Tuning a minibinder against TtuA

The target is TtuA, an HTH-type transcriptional regulator from the Agrobacterium tumefaciens complex.

Target sequence: MEMDAFTLDQFRIFIAVVEAGSFSAAARRLNRAKSAVTYAVQKLEDQVGTNLFDRSAYRPTLSEAGHILLPKAQRVLDDVARSAKLLGIEPGSFAILRPLDGHAP

Starting minibinder: MNEEEEFIIRLIIIAIIYAKLRDIVEEIMEETPDPLVRLRAKRLLKIFDEFIDIYISFVKYKIKKEEEEN

Predicted starting complex, target first:
Amino acid sequence: MEMDAFTLDQFRIFIAVVEAGSFSAAARRLNRAKSAVTYAVQKLEDQVGTNLFDRSAYRPTLSEAGHILLPKAQRVLDDVARSAKLLGIEPGSFAILRPLDGHAP
Amino acid sequence: MNEEEEFIIRLIIIAIIYAKLRDIVEEIMEETPDPLVRLRAKRLLKIFDEFIDIYISFVKYKIKKEEEEN
């Protein structure tokens, strides 16, 4: 079993799905493939051991676990963005940050 | 140990790792003579605390769900 940690990219994608109201709309908003969006959310759900969205309706809605995560993920991203702004780094630069990929040996 | 207990322990271990890293950053903040390093350490401590809170929140959530099922 791998020990995975939350990533900022996963939080950003999760919040984008909440704000856009669908995975497809979030993917368009982020200029990312829909599969990357669904994968990031699935990784988060695997890490917390429960679904963050209820997918039984046309549009996904937050689950109880999703309601727990949302304000905390927002707080992390806000604090990271505030720190980047003090350094003169555009907040959008964090959109280039991706989860660690399979390049590692 | 069952799958739910293993998962809860995994979250706790990750929270402990973050707490240990936080202690190191706190020591740097207290001992550094450089105010810029101190400011950055202080901000990093806050971010570590926020991550720890997330992991602990889900530990509590998972325990509560287990108690409701029993």

All structures and binding effects here were computed rather than measured, and they may be mistaken.

The first trial paired E50L with F58L. The binder's E50 lay against the target's R75, near the like-charged D79, while F58 rested on the target's V48, A65, I68 and L69. The pair was expected to hurt binding. The variant could not be placed reliably on the target, and neither substitution could be blamed alone.

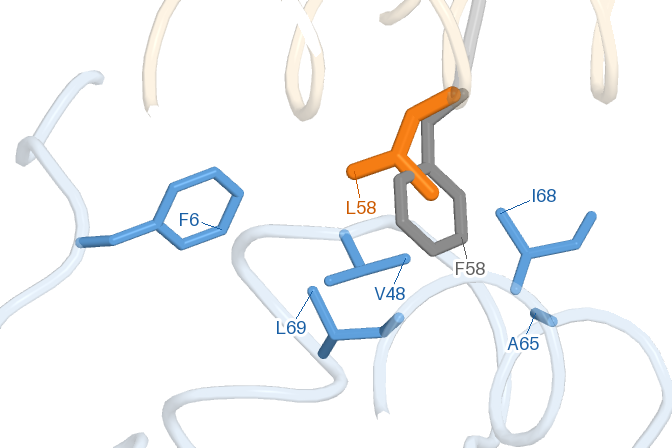
F58L beside target V48, A65, I68 and L69, with the old side chain gray, the new one orange and the target's residues blue. Only one of the repeated predictions is pictured each time, with dashes for its possible hydrogen bonds; the text follows the consensus of the predictions, so the two can differ.

Next came E6K, R43M, D53T and Y61K. E6 grazed target M1, R43 leaned on target L86, D53 formed a salt bridge with target K72, and Y61 covered target E64, A65 and I68. Together they were expected to hurt. No dependable binding mode emerged, perhaps because a charge pair and a broad aromatic contact were removed at once.

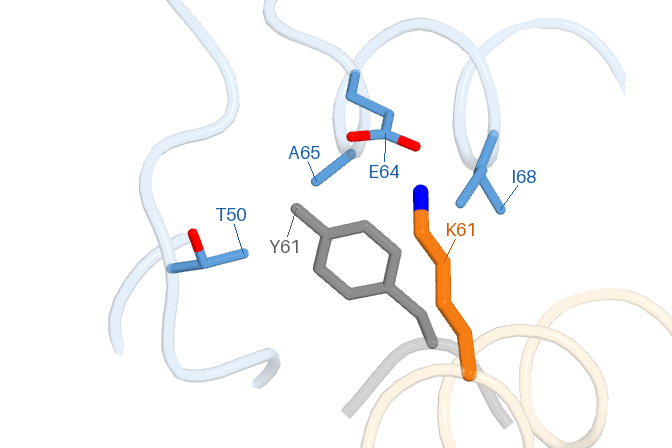
Y61K, laid onto the parent's pose, with target E64, A65 and I68.

I54V shortened a side chain nestled among the target's F6, F11, L69 and K72. This was expected to hurt, and it left the binder's position uncertain. Valine is only one carbon smaller than isoleucine, which suggests that this mostly greasy pocket needed a close fit.

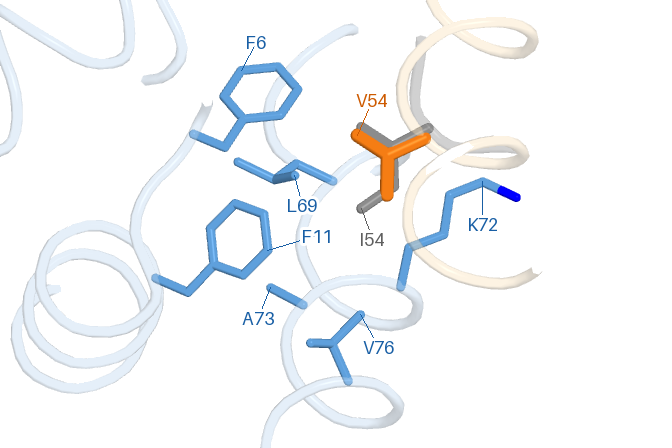
I54V among target F6, F11, L69 and K72.

The fourth trial combined F7L, R10N, F51I and F58V. F7 sat on target Q47, V48 and G49, and R10 brushed the target's first residues. F51 met target F6, F11 and V76, and F58 occupied the patch around target L69. The set was expected to hurt. No convincing complex formed, possibly because shrinking three aromatic side chains together gave up too much hydrophobic surface.

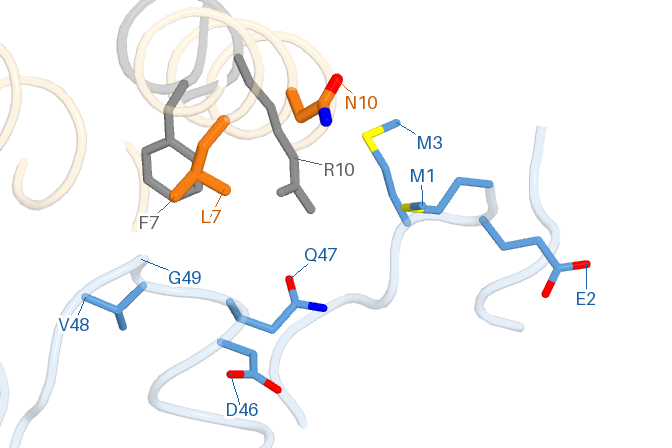
F7L and R10N near target M1, M3, Q47, V48 and G49.

I14H and E50D were then tried together. I14 just reached target M3 and D4, and E50 still lay against target R75. The combination was expected to help, and it became the parent. H14 hydrogen bonded to the backbone of target M3 and D4, while D50 formed a salt bridge with target R75 and touched V76. The binder's D53 also paired with that arginine. Either substitution could have supplied the gain.

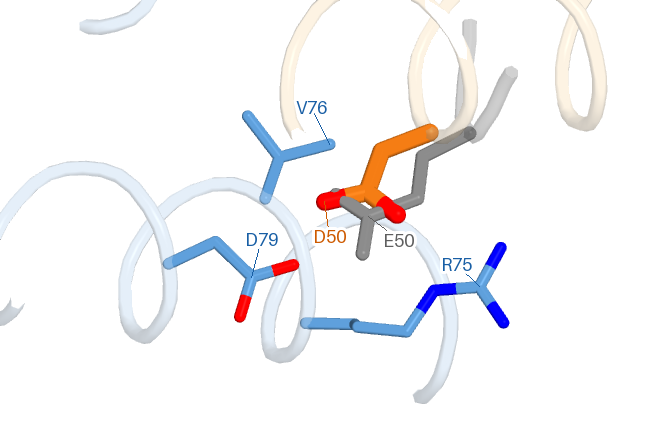
E50D with target R75, V76 and D79.

D50K reversed the charge of the residue now paired with target R75. It was expected to hurt badly, with no trustworthy placement of the binder. Although lysine might have suited the target's nearby D79, the attraction to R75 apparently mattered more.

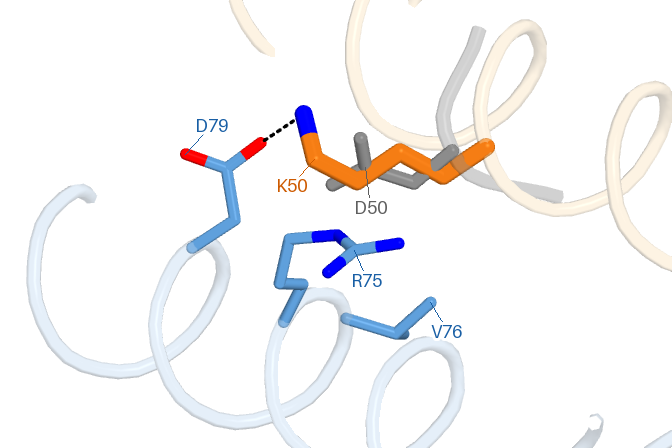
D50K with target R75, V76 and D79.

The seventh trial made H14V, Y18V, F51L and I54Y. H14 held the backbone of target M3 and D4, Y18 skimmed target A5 and F6, and both F51 and I54 pressed on target F6 and F11. A large loss of binding was expected. The modelled complex was unreliable. Tyrosine may have crowded the pocket around I54, but the other substitutions could also have contributed.

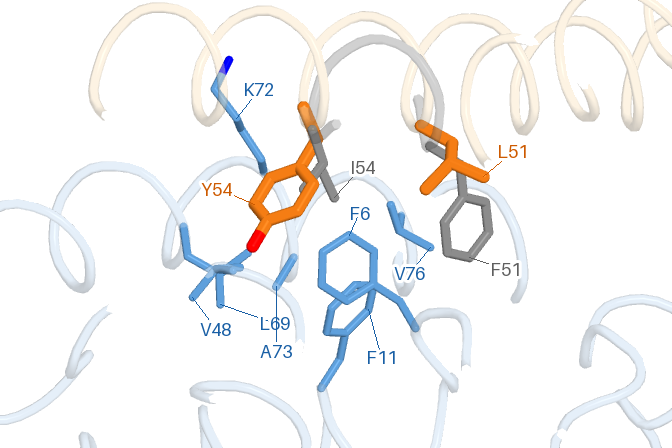
I54Y and F51L, laid onto the parent's pose, with target F6, F11, L69 and V76.

D53I replaced an aspartate that bridged to the target's K72 and R75. On its own, it was expected to hurt severely. The binder had no well-defined position, probably because isoleucine offered nothing to those positive charges. The earlier variant containing D53T had also removed this acid.

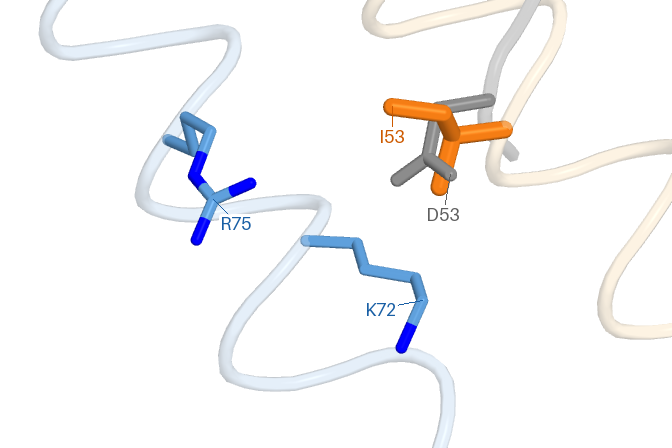
D53I facing target K72 and R75.

V25D changed a residue in the binder's first helix that had no lasting contact with the target. It was expected to help greatly and was carried forward. D25 did not engage the target either, but elsewhere the binder's I17 reached target L100, L39 met target L87, and R43 hydrogen bonded to target S83. H14 lost its hold on target D4. The substitution may have shifted how the helices sat, though the contacts offered no direct explanation.

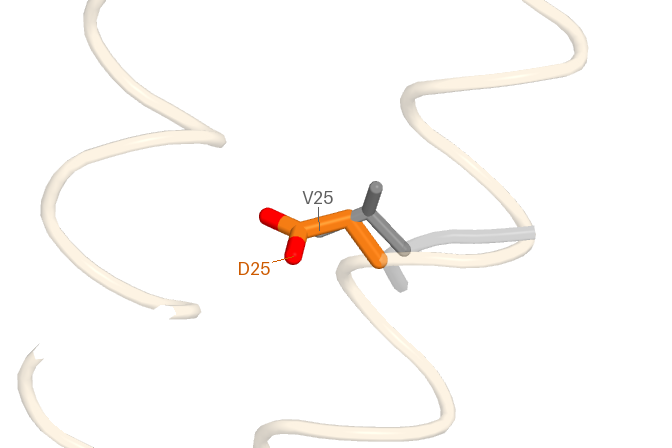
V25D, with no target residue close enough to be drawn.

L11H altered a leucine that only grazed target Q47. The change was expected to hurt a great deal. H11 made a hydrogen bond to that glutamine's backbone, but the contacts just gained by the binder's I17, L39 and R43 disappeared. A new local bond seemingly came at the price of a poorer fit elsewhere.

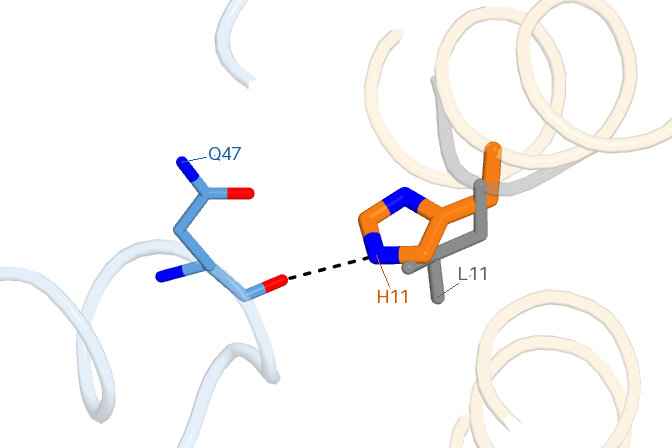
L11H next to target Q47.

The eleventh trial brought together L11A, H14F, L39Q and F51L. L11 was near target Q47, H14 lay on target A5, L39 on target L87, and F51 on target L8, F11 and V76. These were expected to hurt substantially. F14 touched target D4 and A5, but A11 lost contact, Q39 only brushed target L86, and L51 hardly reached target V76. Thinner hydrophobic packing was a plausible cause, though no single substitution was isolated.

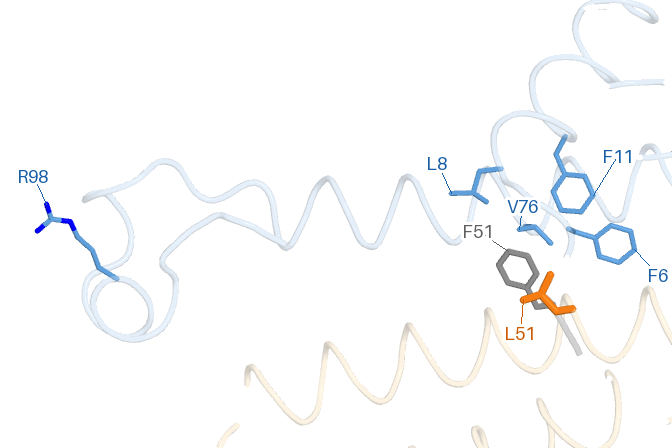
F51L with target L8, F11 and V76.

F51Y added a hydroxyl to the ring sitting on target L8, F11 and V76. It was expected to make little difference, so the parent stayed. Y51 kept the target's F11 and V76, traded L8 for F6, and hydrogen bonded to the F6 backbone. Retaining the ring probably preserved the packing, while the extra bond brought no evident benefit.

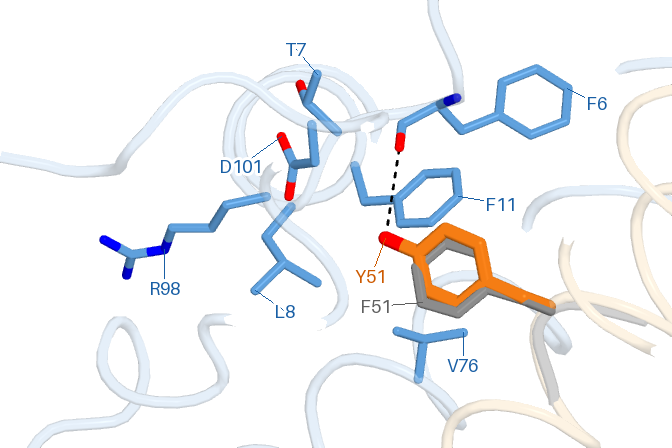
F51Y with target F6, L8, F11 and V76.

S57G removed a side chain that touched and hydrogen bonded to target K72. Binding was expected to stay about the same, and the substitution was not kept. G57 made no stable contact, which suggested that the serine's bond was dispensable.

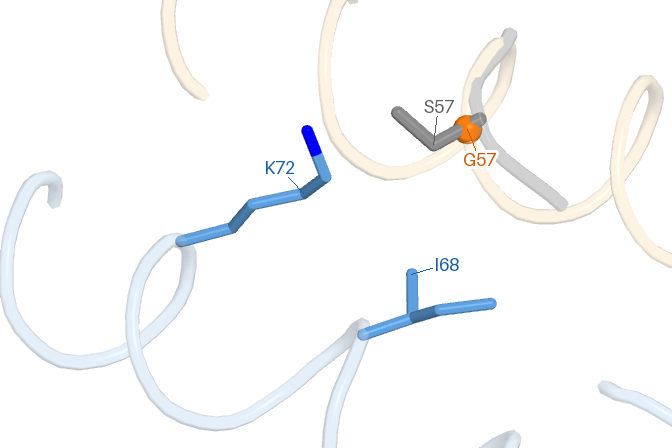
S57G near target I68 and K72.

Another trial combined E4W, E6D, R40Y and I47F. E4 and E6 lightly touched target G49 and M1, respectively. R40 lay on target L87, and I47 fitted among target D79, V80 and F94. The group was expected to hurt considerably. W4 and D6 made no lasting contacts, Y40 stayed on target L87, and F47 retained only target V80. The ring may have fitted poorly where isoleucine had sat, although it was never tested alone.

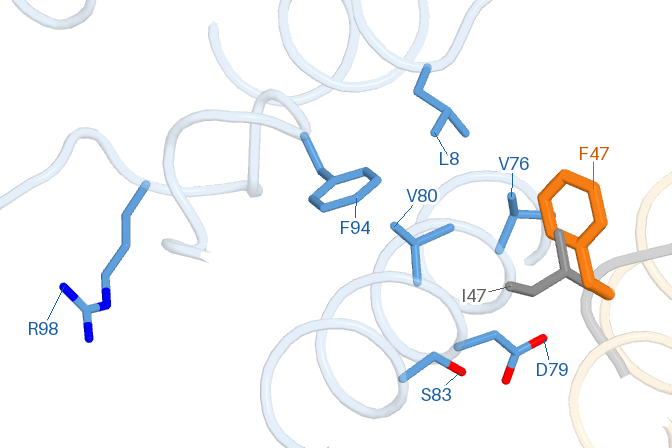
I47F with target D79, V80 and F94.

F7Y modified a ring resting on target G49. This substitution was expected to help, and the variant became the parent. Y7 lay across both V48 and G49 of the target, while the binder's I13 and H14 regained contacts with target M3 and D4. The hydroxyl had no evident bonding partner, so the benefit may have come from better seating of the first helix.

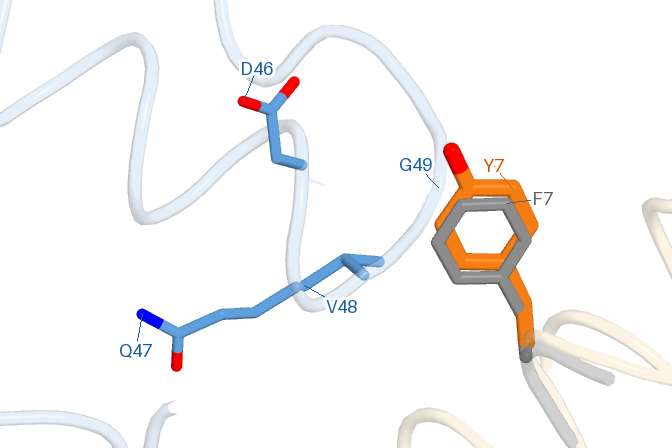
F7Y beside target V48 and G49.

S57P replaced the serine that bonded to target K72, this time with proline. It was expected to hurt sharply, and the binder could not be positioned with confidence. Since glycine had been tolerated, the lost side-chain bond was an unlikely cause. Proline lacks the backbone NH that a helix relies on, and it probably distorted the binder's second helix.

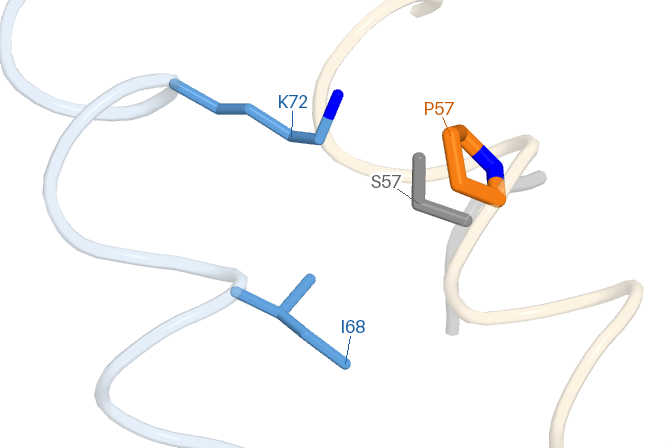
S57P, laid onto the parent's pose, near target I68 and K72.

The seventeenth trial made R10N, L36Y, F48Y and F58L. R10 lay on target M1 and M3, L36 and F48 had no consistent target contacts, and F58 covered target V48, A65, I68 and L69. The combination was expected to help, and all four were kept. Y36 touched target L87 and hydrogen bonded to its backbone, while Y48 bonded to the backbone of target I96. N10 retained target M3, and L58 settled on target F6 and V48. The tyrosines may have extended the interface, but the credit could not be divided. R10N and F58L had both appeared in variants that fared worse, a reminder that a group's outcome need not apply to each member.

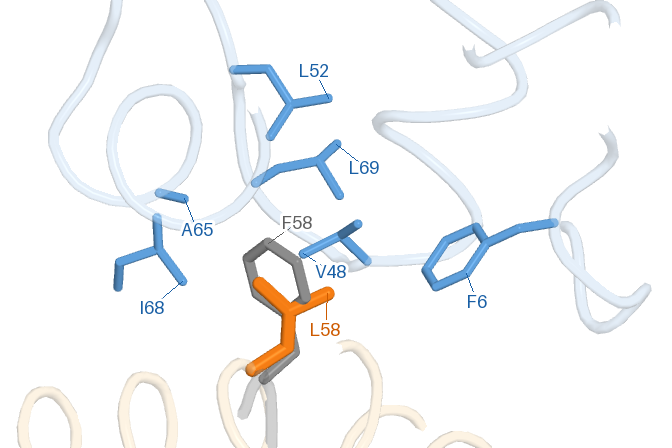
F58L with target F6, V48, A65, I68 and L69.

R43H, L44W, D50Y and K64R followed. R43 touched target L86 and bonded to S83, near the like-charged R82. L44 rested on target F94 and I96, D50 paired with target R75, and K64 had no regular partner. This set was expected to hurt, so the parent stood. H43 kept the bond to target S83, Y50 bonded to target D79, and R64 formed a salt bridge with target E64. However, W44 lost target I96, and the charge pair at position 50 was gone. Those losses may have outweighed the additions.

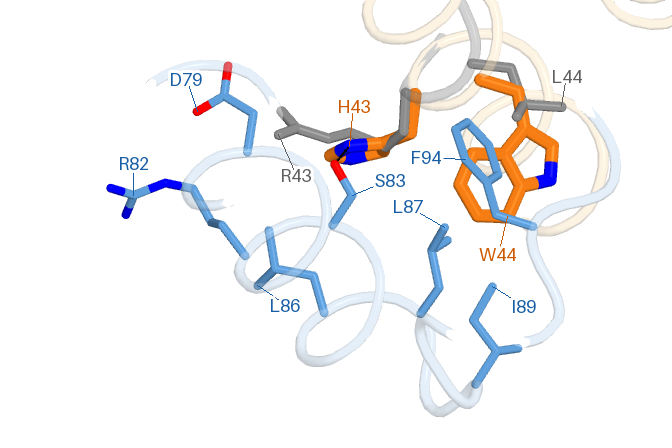
R43H and L44W with target S83, L86, L87 and F94.

The best design came from the seventeenth trial and carried F7Y, R10N, I14H, V25D, L36Y, F48Y, E50D and F58L. It was predicted to bind far better than the start, with a confidently modelled interface.

Final minibinder: MNEEEEYIINLIIHAIIYAKLRDIDEEIMEETPDPYVRLRAKRLLKIYDDFIDIYISLVKYKIKKEEEEN

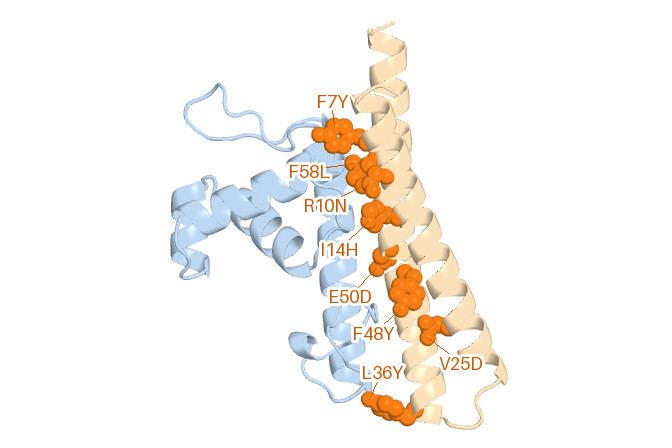
The final complex, with the target pale blue, the binder pale orange and the side chains that differ from the start as orange spheres.

Against TtuA, the predictions favored a binder whose second helix carried a closely fitted hydrophobic face. That meant isoleucine at 54 and an aromatic ring at 51 against the target's F6, F11, L69 and V76, along with aspartates at 50 and 53 facing the target's R75 and K72. The binder's L39, L44 and I47 covered the region of target L86, L87, V80 and F94, while Y55, L58 and Y61 continued the face toward target F6, V48 and I68, though none of these was tested alone.

At the edges, the predictions favored tyrosine at binder position 7 and, away from the target, aspartate at 25. H14, Y36 and Y48 offered hydrogen bonds to the target's backbone, but their support came only from combined substitutions. The changes to avoid were shrinking I54, putting a positive charge at 50 or a hydrophobic side chain at 53, placing histidine at 11, and interrupting the helix with proline at 57.